# Reading an antibody interface with a DUF559 protein

The target is a bacterial DUF559 domain-containing protein: MANVFNQNKQRILRQNLRNDMPHAEKELWFYLRKNQLGVKFRRQHGIGNYVVDFFCSERKLVIEIDGNSHFSIEAQQYDEARNLFMENLGIKVIRFTNQDVLDNCDNVLLCIKKYI

The starting antibody Fv, with each chain numbered sequentially: VH: QVQLVESGGGVVRPGRSLRLSCAASGFTFSSYNMNWVRQAPGKGLEWVAYIKRGTGDKYYRDSVKGRFTISRDDSKNTLYLQMNSLRTEDTAVYYCARIESEDPDEPDDDEGMAVWGLGTTVTVSS VL: DIVMTQSPLSLSVTPGEPASISCRSSQSSPYRYARRPPDWYLQKPGHSPQLLITLLRIRASGVPDRFSGSGSGTEYTLKISRVEAEDVGVYYCMQEYGNTYTFGQGTKLEIK

The predicted pose of the binder on its target:
Amino acid sequence: MANVFNQNKQRILRQNLRNDMPHAEKELWFYLRKNQLGVKFRRQHGIGNYVVDFFCSERKLVIEIDGNSHFSIEAQQYDEARNLFMENLGIKVIRFTNQDVLDNCDNVLLCIKKYI
Amino acid sequence: QVQLVESGGGVVRPGRSLRLSCAASGFTFSSYNMNWVRQAPGKGLEWVAYIKRGTGDKYYRDSVKGRFTISRDDSKNTLYLQMNSLRTEDTAVYYCARIESEDPDEPDDDEGMAVWGLGTTVTVSS
Amino acid sequence: DIVMTQSPLSLSVTPGEPASISCRSSQSSPYRYARRPPDWYLQKPGHSPQLLITLLRIRASGVPDRFSGSGSGTEYTLKISRVEAEDVGVYYCMQEYGNTYTFGQGTKLEIK
Repeated sequence: MANVFNQNKQRILRQNLRNDMPHAEKELWFYLRKNQLGVKFRRQHGIGNYVVDFFCSERKLVIEIDGNSHFSIEAQQYDEARNLFMENLGIKVIRFTNQDVLDNCDNVLLCIKKYI
Repeated sequence: QVQLVESGGGVVRPGRSLRLSCAASGFTFSSYNMNWVRQAPGKGLEWVAYIKRGTGDKYYRDSVKGRFTISRDDSKNTLYLQMNSLRTEDTAVYYCARIESEDPDEPDDDEGMAVWGLGTTVTVSS
Repeated sequence: DIVMTQSPLSLSVTPGEPASISCRSSQSSPYRYARRPPDWYLQKPGHSPQLLITLLRIRASGVPDRFSGSGSGTEYTLKISRVEAEDVGVYYCMQEYGNTYTFGQGTKLEIK
């Protein structure tokens, strides 16, 4: 029985990763899809060597949701390089925690609207 | 013209079985998730079972688990509901419904159920 | 499974007047599955259900703009800005959670 959970980690397909999107990302997607804010967002979008949670090309806007802002030096250096790369392309990056979305989704949407 | 046509309903005694079919036409059946929804006489809508495209993953309301099996045959454009151990409370009109999707390559692109059949009547009485 | 509770269960409206139907979800757990916003359906007498609204506020094709959906958290509302005779029927909210679907009890709308 213990090995059942480990088997799922070993069998990750791109389709399954999309199906297993974290709850906060999937929950926000319900409000971004279908041009509901007046612009088109794409999810899990590649920009250079990075994959972003949501991207609006018309407004050059990236939305990130997660807790990848750990304070390790390696995580900070990766985040700094990623931010600089986006800045050099003229892309604005805004970030929300999982809790922001799960507990305060209306406020997240109001904040997003300021950038579109 | 997009169409769903249910069949296989009838009058049966409790404990017996029936198999419902839903024939799809006018669209690429294999690209859509599908639902069975039922409605008892004079009552509201009640979800019964859900089947995903591709993987064929199946989900059921608790009251039918172990008795009903949803399935699909994409080569025949047909959705099925095998109903075993029928009870009087299973008496209803059974609808199949197509769950809308604009991009079949996106797994979370589902919308509501905009295409419904006319239903097939199942009566379970002693 | 979640429970969807509609209010009122019956509504009698003068033509041209607004109508409002509420739906509350018992789904309060934010941590197992994403909380999909609800859909709304109308079943006219003698007909199969028809989709009115999906994902809280997106009107289905062909649905007049006098129908609108709103809500947040677990509380949702369908509004009809001006009721017409063709709007008679039973209205259902529906929510998907964890690949299971739940309809409300239905709200019967009649014309006075």

All structures and binding outcomes here are computed, not measured.

## Round 1

Does predicted binding get better or worse with heavy-chain E111D?

Result: Better, and this becomes the incumbent. Like glutamate, aspartate forms salt bridges with target R33 and K34 and rests against K34. The unchanged contacts do not explain the gain.

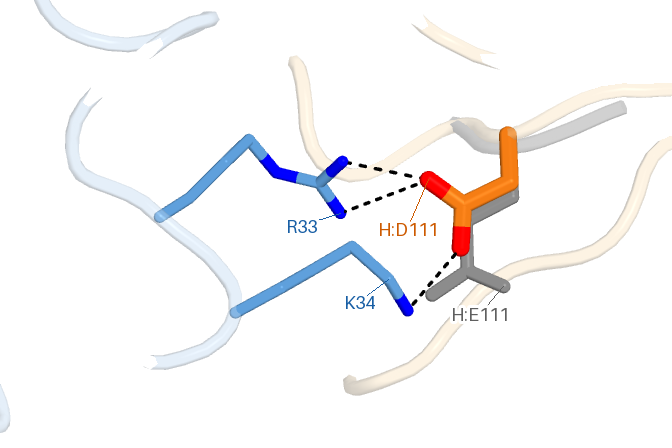
Heavy-chain E111D beside target R33 and K34, with the old side chain gray, the new one orange and target residues blue. Each close-up shows one of several predicted models, with close polar atoms joined by dashes; only those that persist from model to model count as bonds in the text.

## Round 2

Does light-chain Y31N/R35W make the binder stick better?

Result: No, predicted binding is far worse. Light-chain Y31 has no steady contact in the incumbent, but R35 forms a salt bridge with target E27 and hydrogen-bonds to the backbone of target L102. The variant cannot be placed reliably. Losing arginine's charge is a plausible cause, though neither replacement is tested alone.

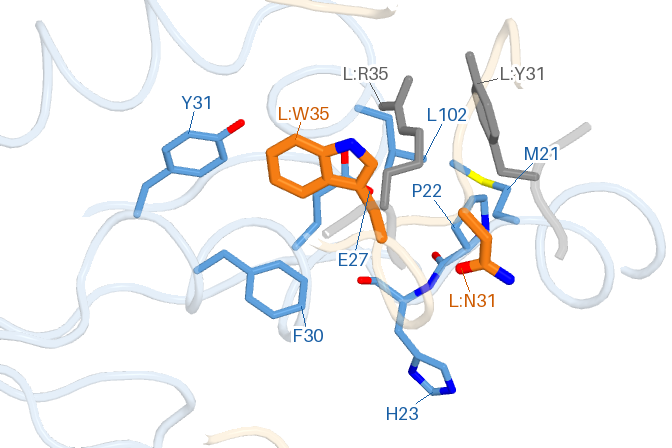
Light-chain Y31N/R35W laid onto the incumbent's pose, near target H23, E27 and L102.

## Round 3

How does heavy-chain D108E with light-chain R57T affect the favourability of binding?

Result: It is predicted to rise, and both replacements carry forward. Heavy-chain 108 gives up salt bridges to target K26 and R43, while light-chain 57, previously without a steady partner, grazes target Q36. Heavy-chain E106 and D109 gain contacts with target W29. The loop may settle better, but neither replacement can take sole credit.

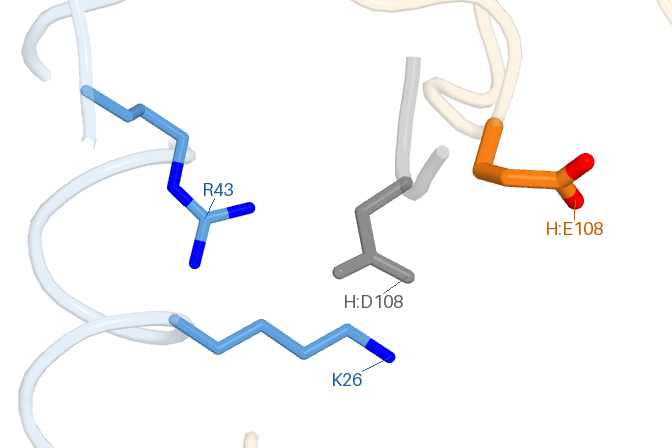
Heavy-chain D108E with target K26 and R43.

## Round 4

Could heavy-chain E106I cost the binder some grip?

Result: Yes, the modelled grip loosens. Glutamate lies against target W29 and R43, whereas isoleucine finds no lasting contact. Its branched, nonpolar side chain may fit this partly charged surface poorly.

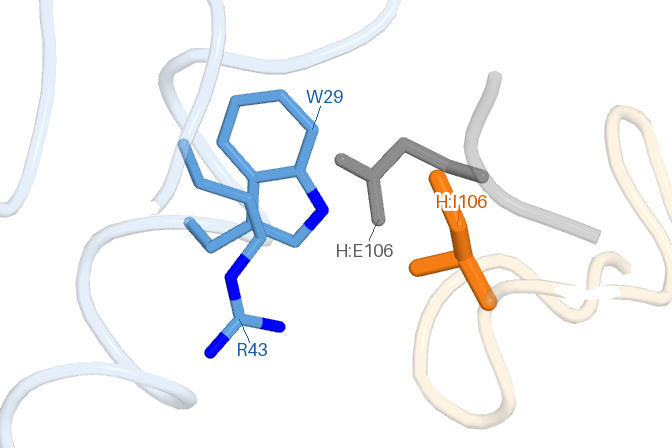
Heavy-chain E106I with target W29 and R43.

## Round 5

Is binding expected to be better or worse with heavy-chain E106Y?

Result: Better, and the replacement joins the incumbent. Tyrosine keeps the packing against target W29 and R43, adds R42 and hydrogen-bonds to the R43 backbone. A flat ring with a polar tip plausibly suits these tryptophan and arginine neighbours.

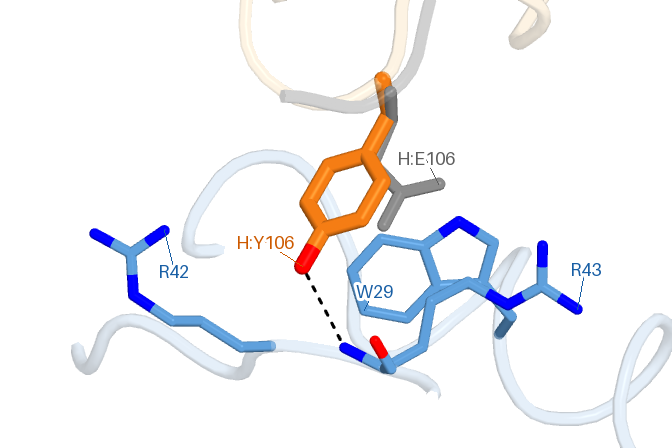
Heavy-chain E106Y with target W29, R42 and R43.

## Round 6

Does light-chain P37F help the binder hold on?

Result: No, computed binding is far worse. Proline nestles against F30 and Y31 on a target helix, while the variant has no dependable pose. Phenylalanine may be too large, or the CDR-L1 loop may need proline's rigidity.

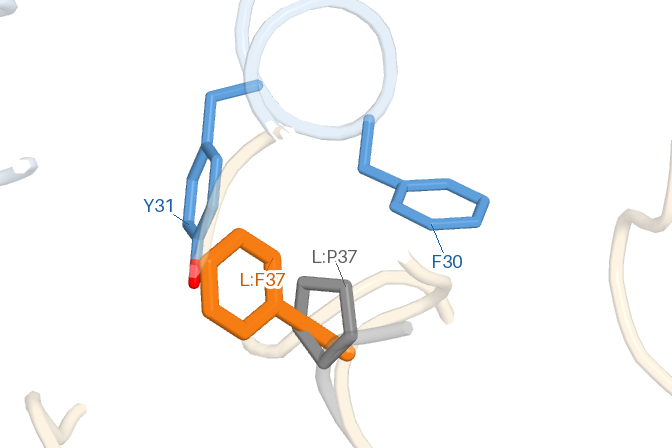
Light-chain P37F laid onto the incumbent's pose, beside target F30 and Y31.

## Round 7

What does light-chain R36Q/P37Q do to the favourability of binding?

Result: It falls sharply in the prediction. Both original residues touch target F30, and the proline also meets target Y31. The variant's placement is uncertain. Flexible, polar glutamines may cover this aromatic patch poorly, though their effects cannot be separated.

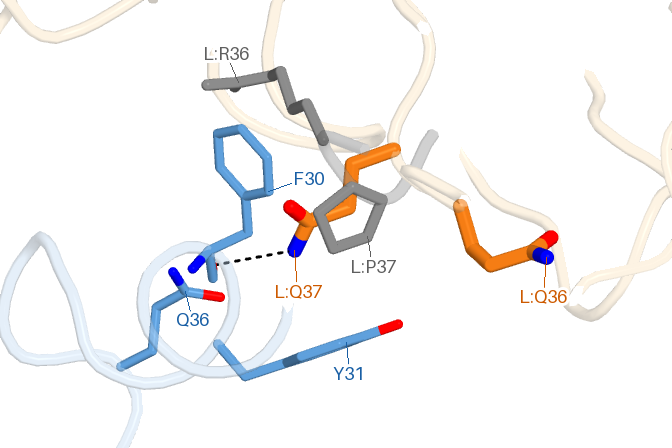
Light-chain R36Q/P37Q with target F30, Y31 and Q36.

## Round 8

Could light-chain R35Q/R36Y loosen the binder's hold?

Result: Yes, the predicted hold is much weaker. The arginines engage target E27, L102 and F30, and without them no convincing arrangement emerges. Lost charge pairing with E27 and a bulky ring near F30 could each contribute.

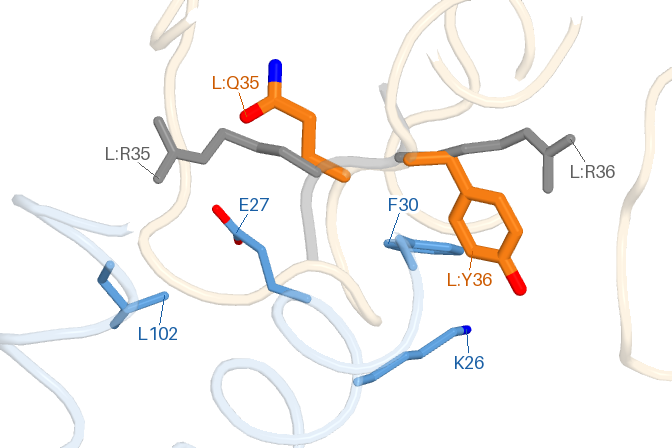
Light-chain R35Q/R36Y laid onto the incumbent's pose, near target K26, E27, F30 and L102.

## Round 9

Does binding improve or worsen with light-chain A34D?

Result: It is predicted to worsen greatly. Alanine tucks against target H23, K26 and E27. Aspartate makes no steady contact, and neighbouring light-chain R35 loses its hydrogen bonds to target E27 and L102. Repulsion from E27 may push the loop away.

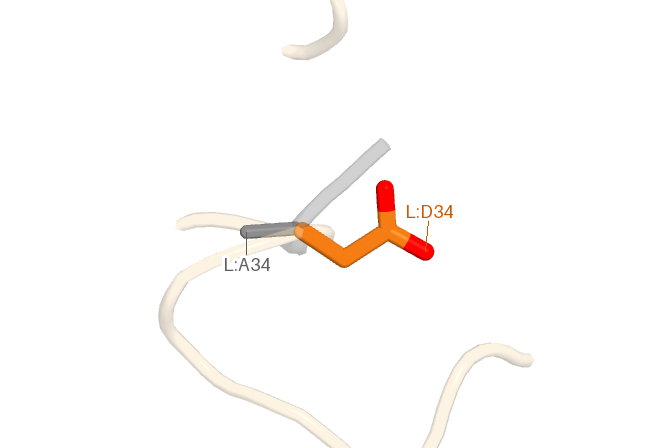
Light-chain A34D, with the incumbent laid onto the new pose.

## Round 10

Does heavy-chain E102V make the binder stick more firmly?

Result: No, modelled binding is far weaker. A salt bridge to target K34 gives way to a backbone hydrogen bond, and light-chain R35 loses its bond to target L102. The lysine appears to favour an acidic partner.

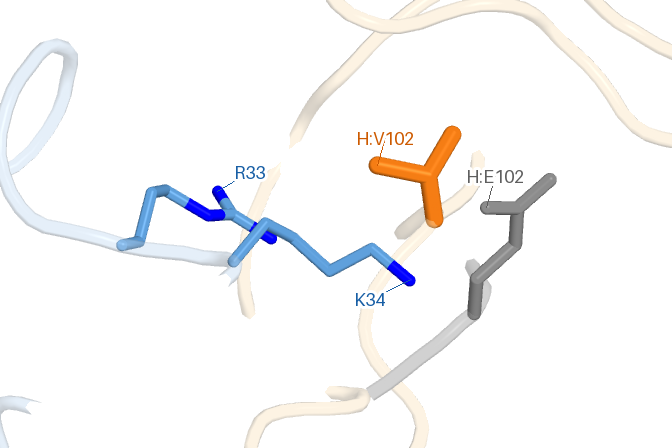
Heavy-chain E102V with target R33 and K34.

## Round 11

How does binding respond to heavy-chain D105W with light-chain R35H?

Result: Its computed favourability drops steeply. In the incumbent, the aspartate pairs with target K40 and R42, and the arginine with target E27. Neither new residue keeps a steady contact, the binder shifts, and light-chain A34 loses its packing. Either missing charge could be responsible.

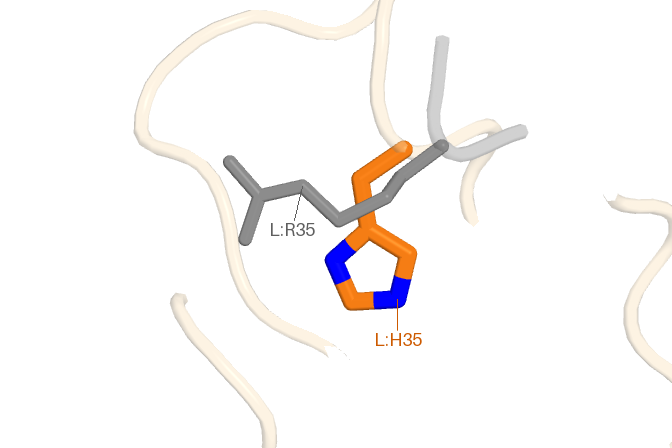
Light-chain R35H, with the incumbent laid onto the new pose.

## Round 12

Could heavy-chain Y106D cost some grip on the target?

Result: Yes, the predicted grip loosens greatly. Aspartate forms a salt bridge with target R43 but surrenders the ring's packing against W29, R42 and R43. Heavy-chain D103 and D105 also lose their salt bridges to the target's K40 and R42 patch. Charge alone seems a poor substitute for broad contact.

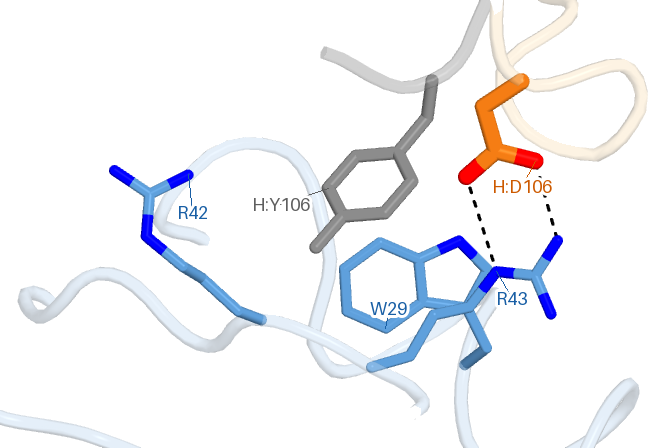
Heavy-chain Y106D with target W29, R42 and R43.

## Round 13

Is binding better or worse with light-chain R36Y alone?

Result: Far worse, by prediction. Arginine leans on target F30, whereas the tyrosine variant finds no reliable placement. A rigid ring may not fit where a flexible chain does. This replacement, also part of round 8, is therefore damaging by itself.

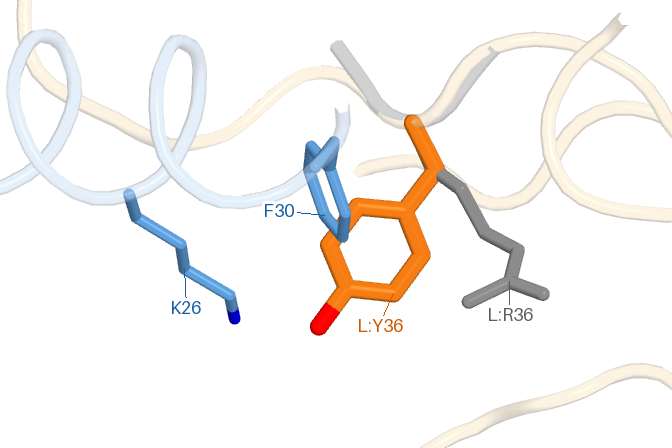
Light-chain R36Y laid onto the incumbent's pose, beside target K26 and F30.

## Round 14

Does heavy-chain D111E with light-chain A34V help the binder stick?

Result: No, expected binding is far worse. The aspartate pairs with target R33 and K34, and the alanine sits against the target helix. The variant has no trustworthy pose. Undoing round 1 may hurt, and valine may crowd the helix, but their shares are unknown.

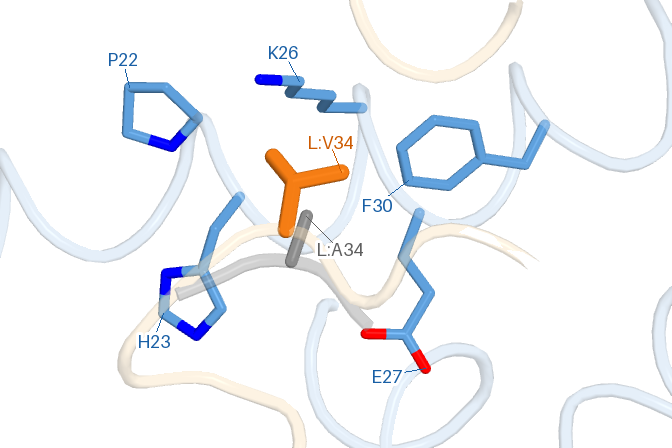
Light-chain A34V laid onto the incumbent's pose, near target H23, K26 and E27.

## Round 15

How is the favourability of binding affected by light-chain A34Q?

Result: It is predicted to go down. Glutamine keeps alanine's contacts with target H23 and K26 but trades E27 for F30. Light-chain P30 and Y31 gain hydrogen bonds to target H23 and D103, respectively, which apparently do not offset the cost of a larger side chain.

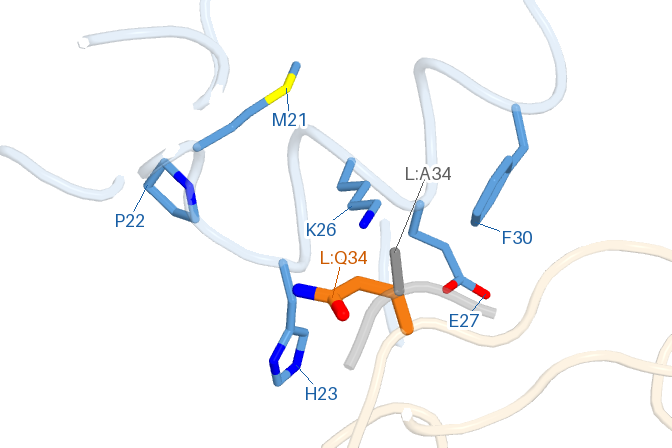
Light-chain A34Q with target H23, K26, E27 and F30.

## What this target wants

The best design is the incumbent from round 5, carrying heavy-chain E106Y/D108E/E111D and light-chain R57T. It is predicted to bind far better than the start, with a confidently modelled interface.

Its sequence: VH: QVQLVESGGGVVRPGRSLRLSCAASGFTFSSYNMNWVRQAPGKGLEWVAYIKRGTGDKYYRDSVKGRFTISRDDSKNTLYLQMNSLRTEDTAVYYCARIESEDPDYPEDDDGMAVWGLGTTVTVSS VL: DIVMTQSPLSLSVTPGEPASISCRSSQSSPYRYARRPPDWYLQKPGHSPQLLITLLTIRASGVPDRFSGSGSGTEYTLKISRVEAEDVGVYYCMQEYGNTYTFGQGTKLEIK

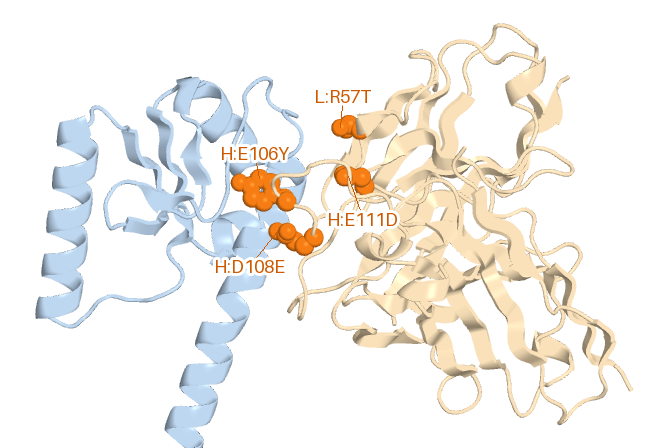
The final complex, with the target pale blue, the binder pale orange and side chains that differ from the start as orange spheres.

The predictions favour an acidic CDR-H3 facing the target's basic loops. Heavy-chain E102, D109 and D111 engage the target's R33 and K34 patch, while heavy-chain D103 and D105 engage its K40 and R42 patch. Aspartate is preferred to glutamate at heavy-chain 111. At heavy-chain 106, packing seems to matter more than charge, with tyrosine ahead of glutamate, aspartate and isoleucine.

Along the target helix, they favour a small alanine at light-chain 34, arginine at 35 to pair with target E27, and arginine and proline at 36 and 37 to cover target F30 and Y31. Light-chain L55 and I58 add packing but are untested, and R35 is only ever changed alongside another residue.

By these predictions, avoid larger or acidic side chains at light-chain 34, aromatic rings at light-chain 36 and 37, and giving up the acid at heavy-chain 102 or the tyrosine at heavy-chain 106.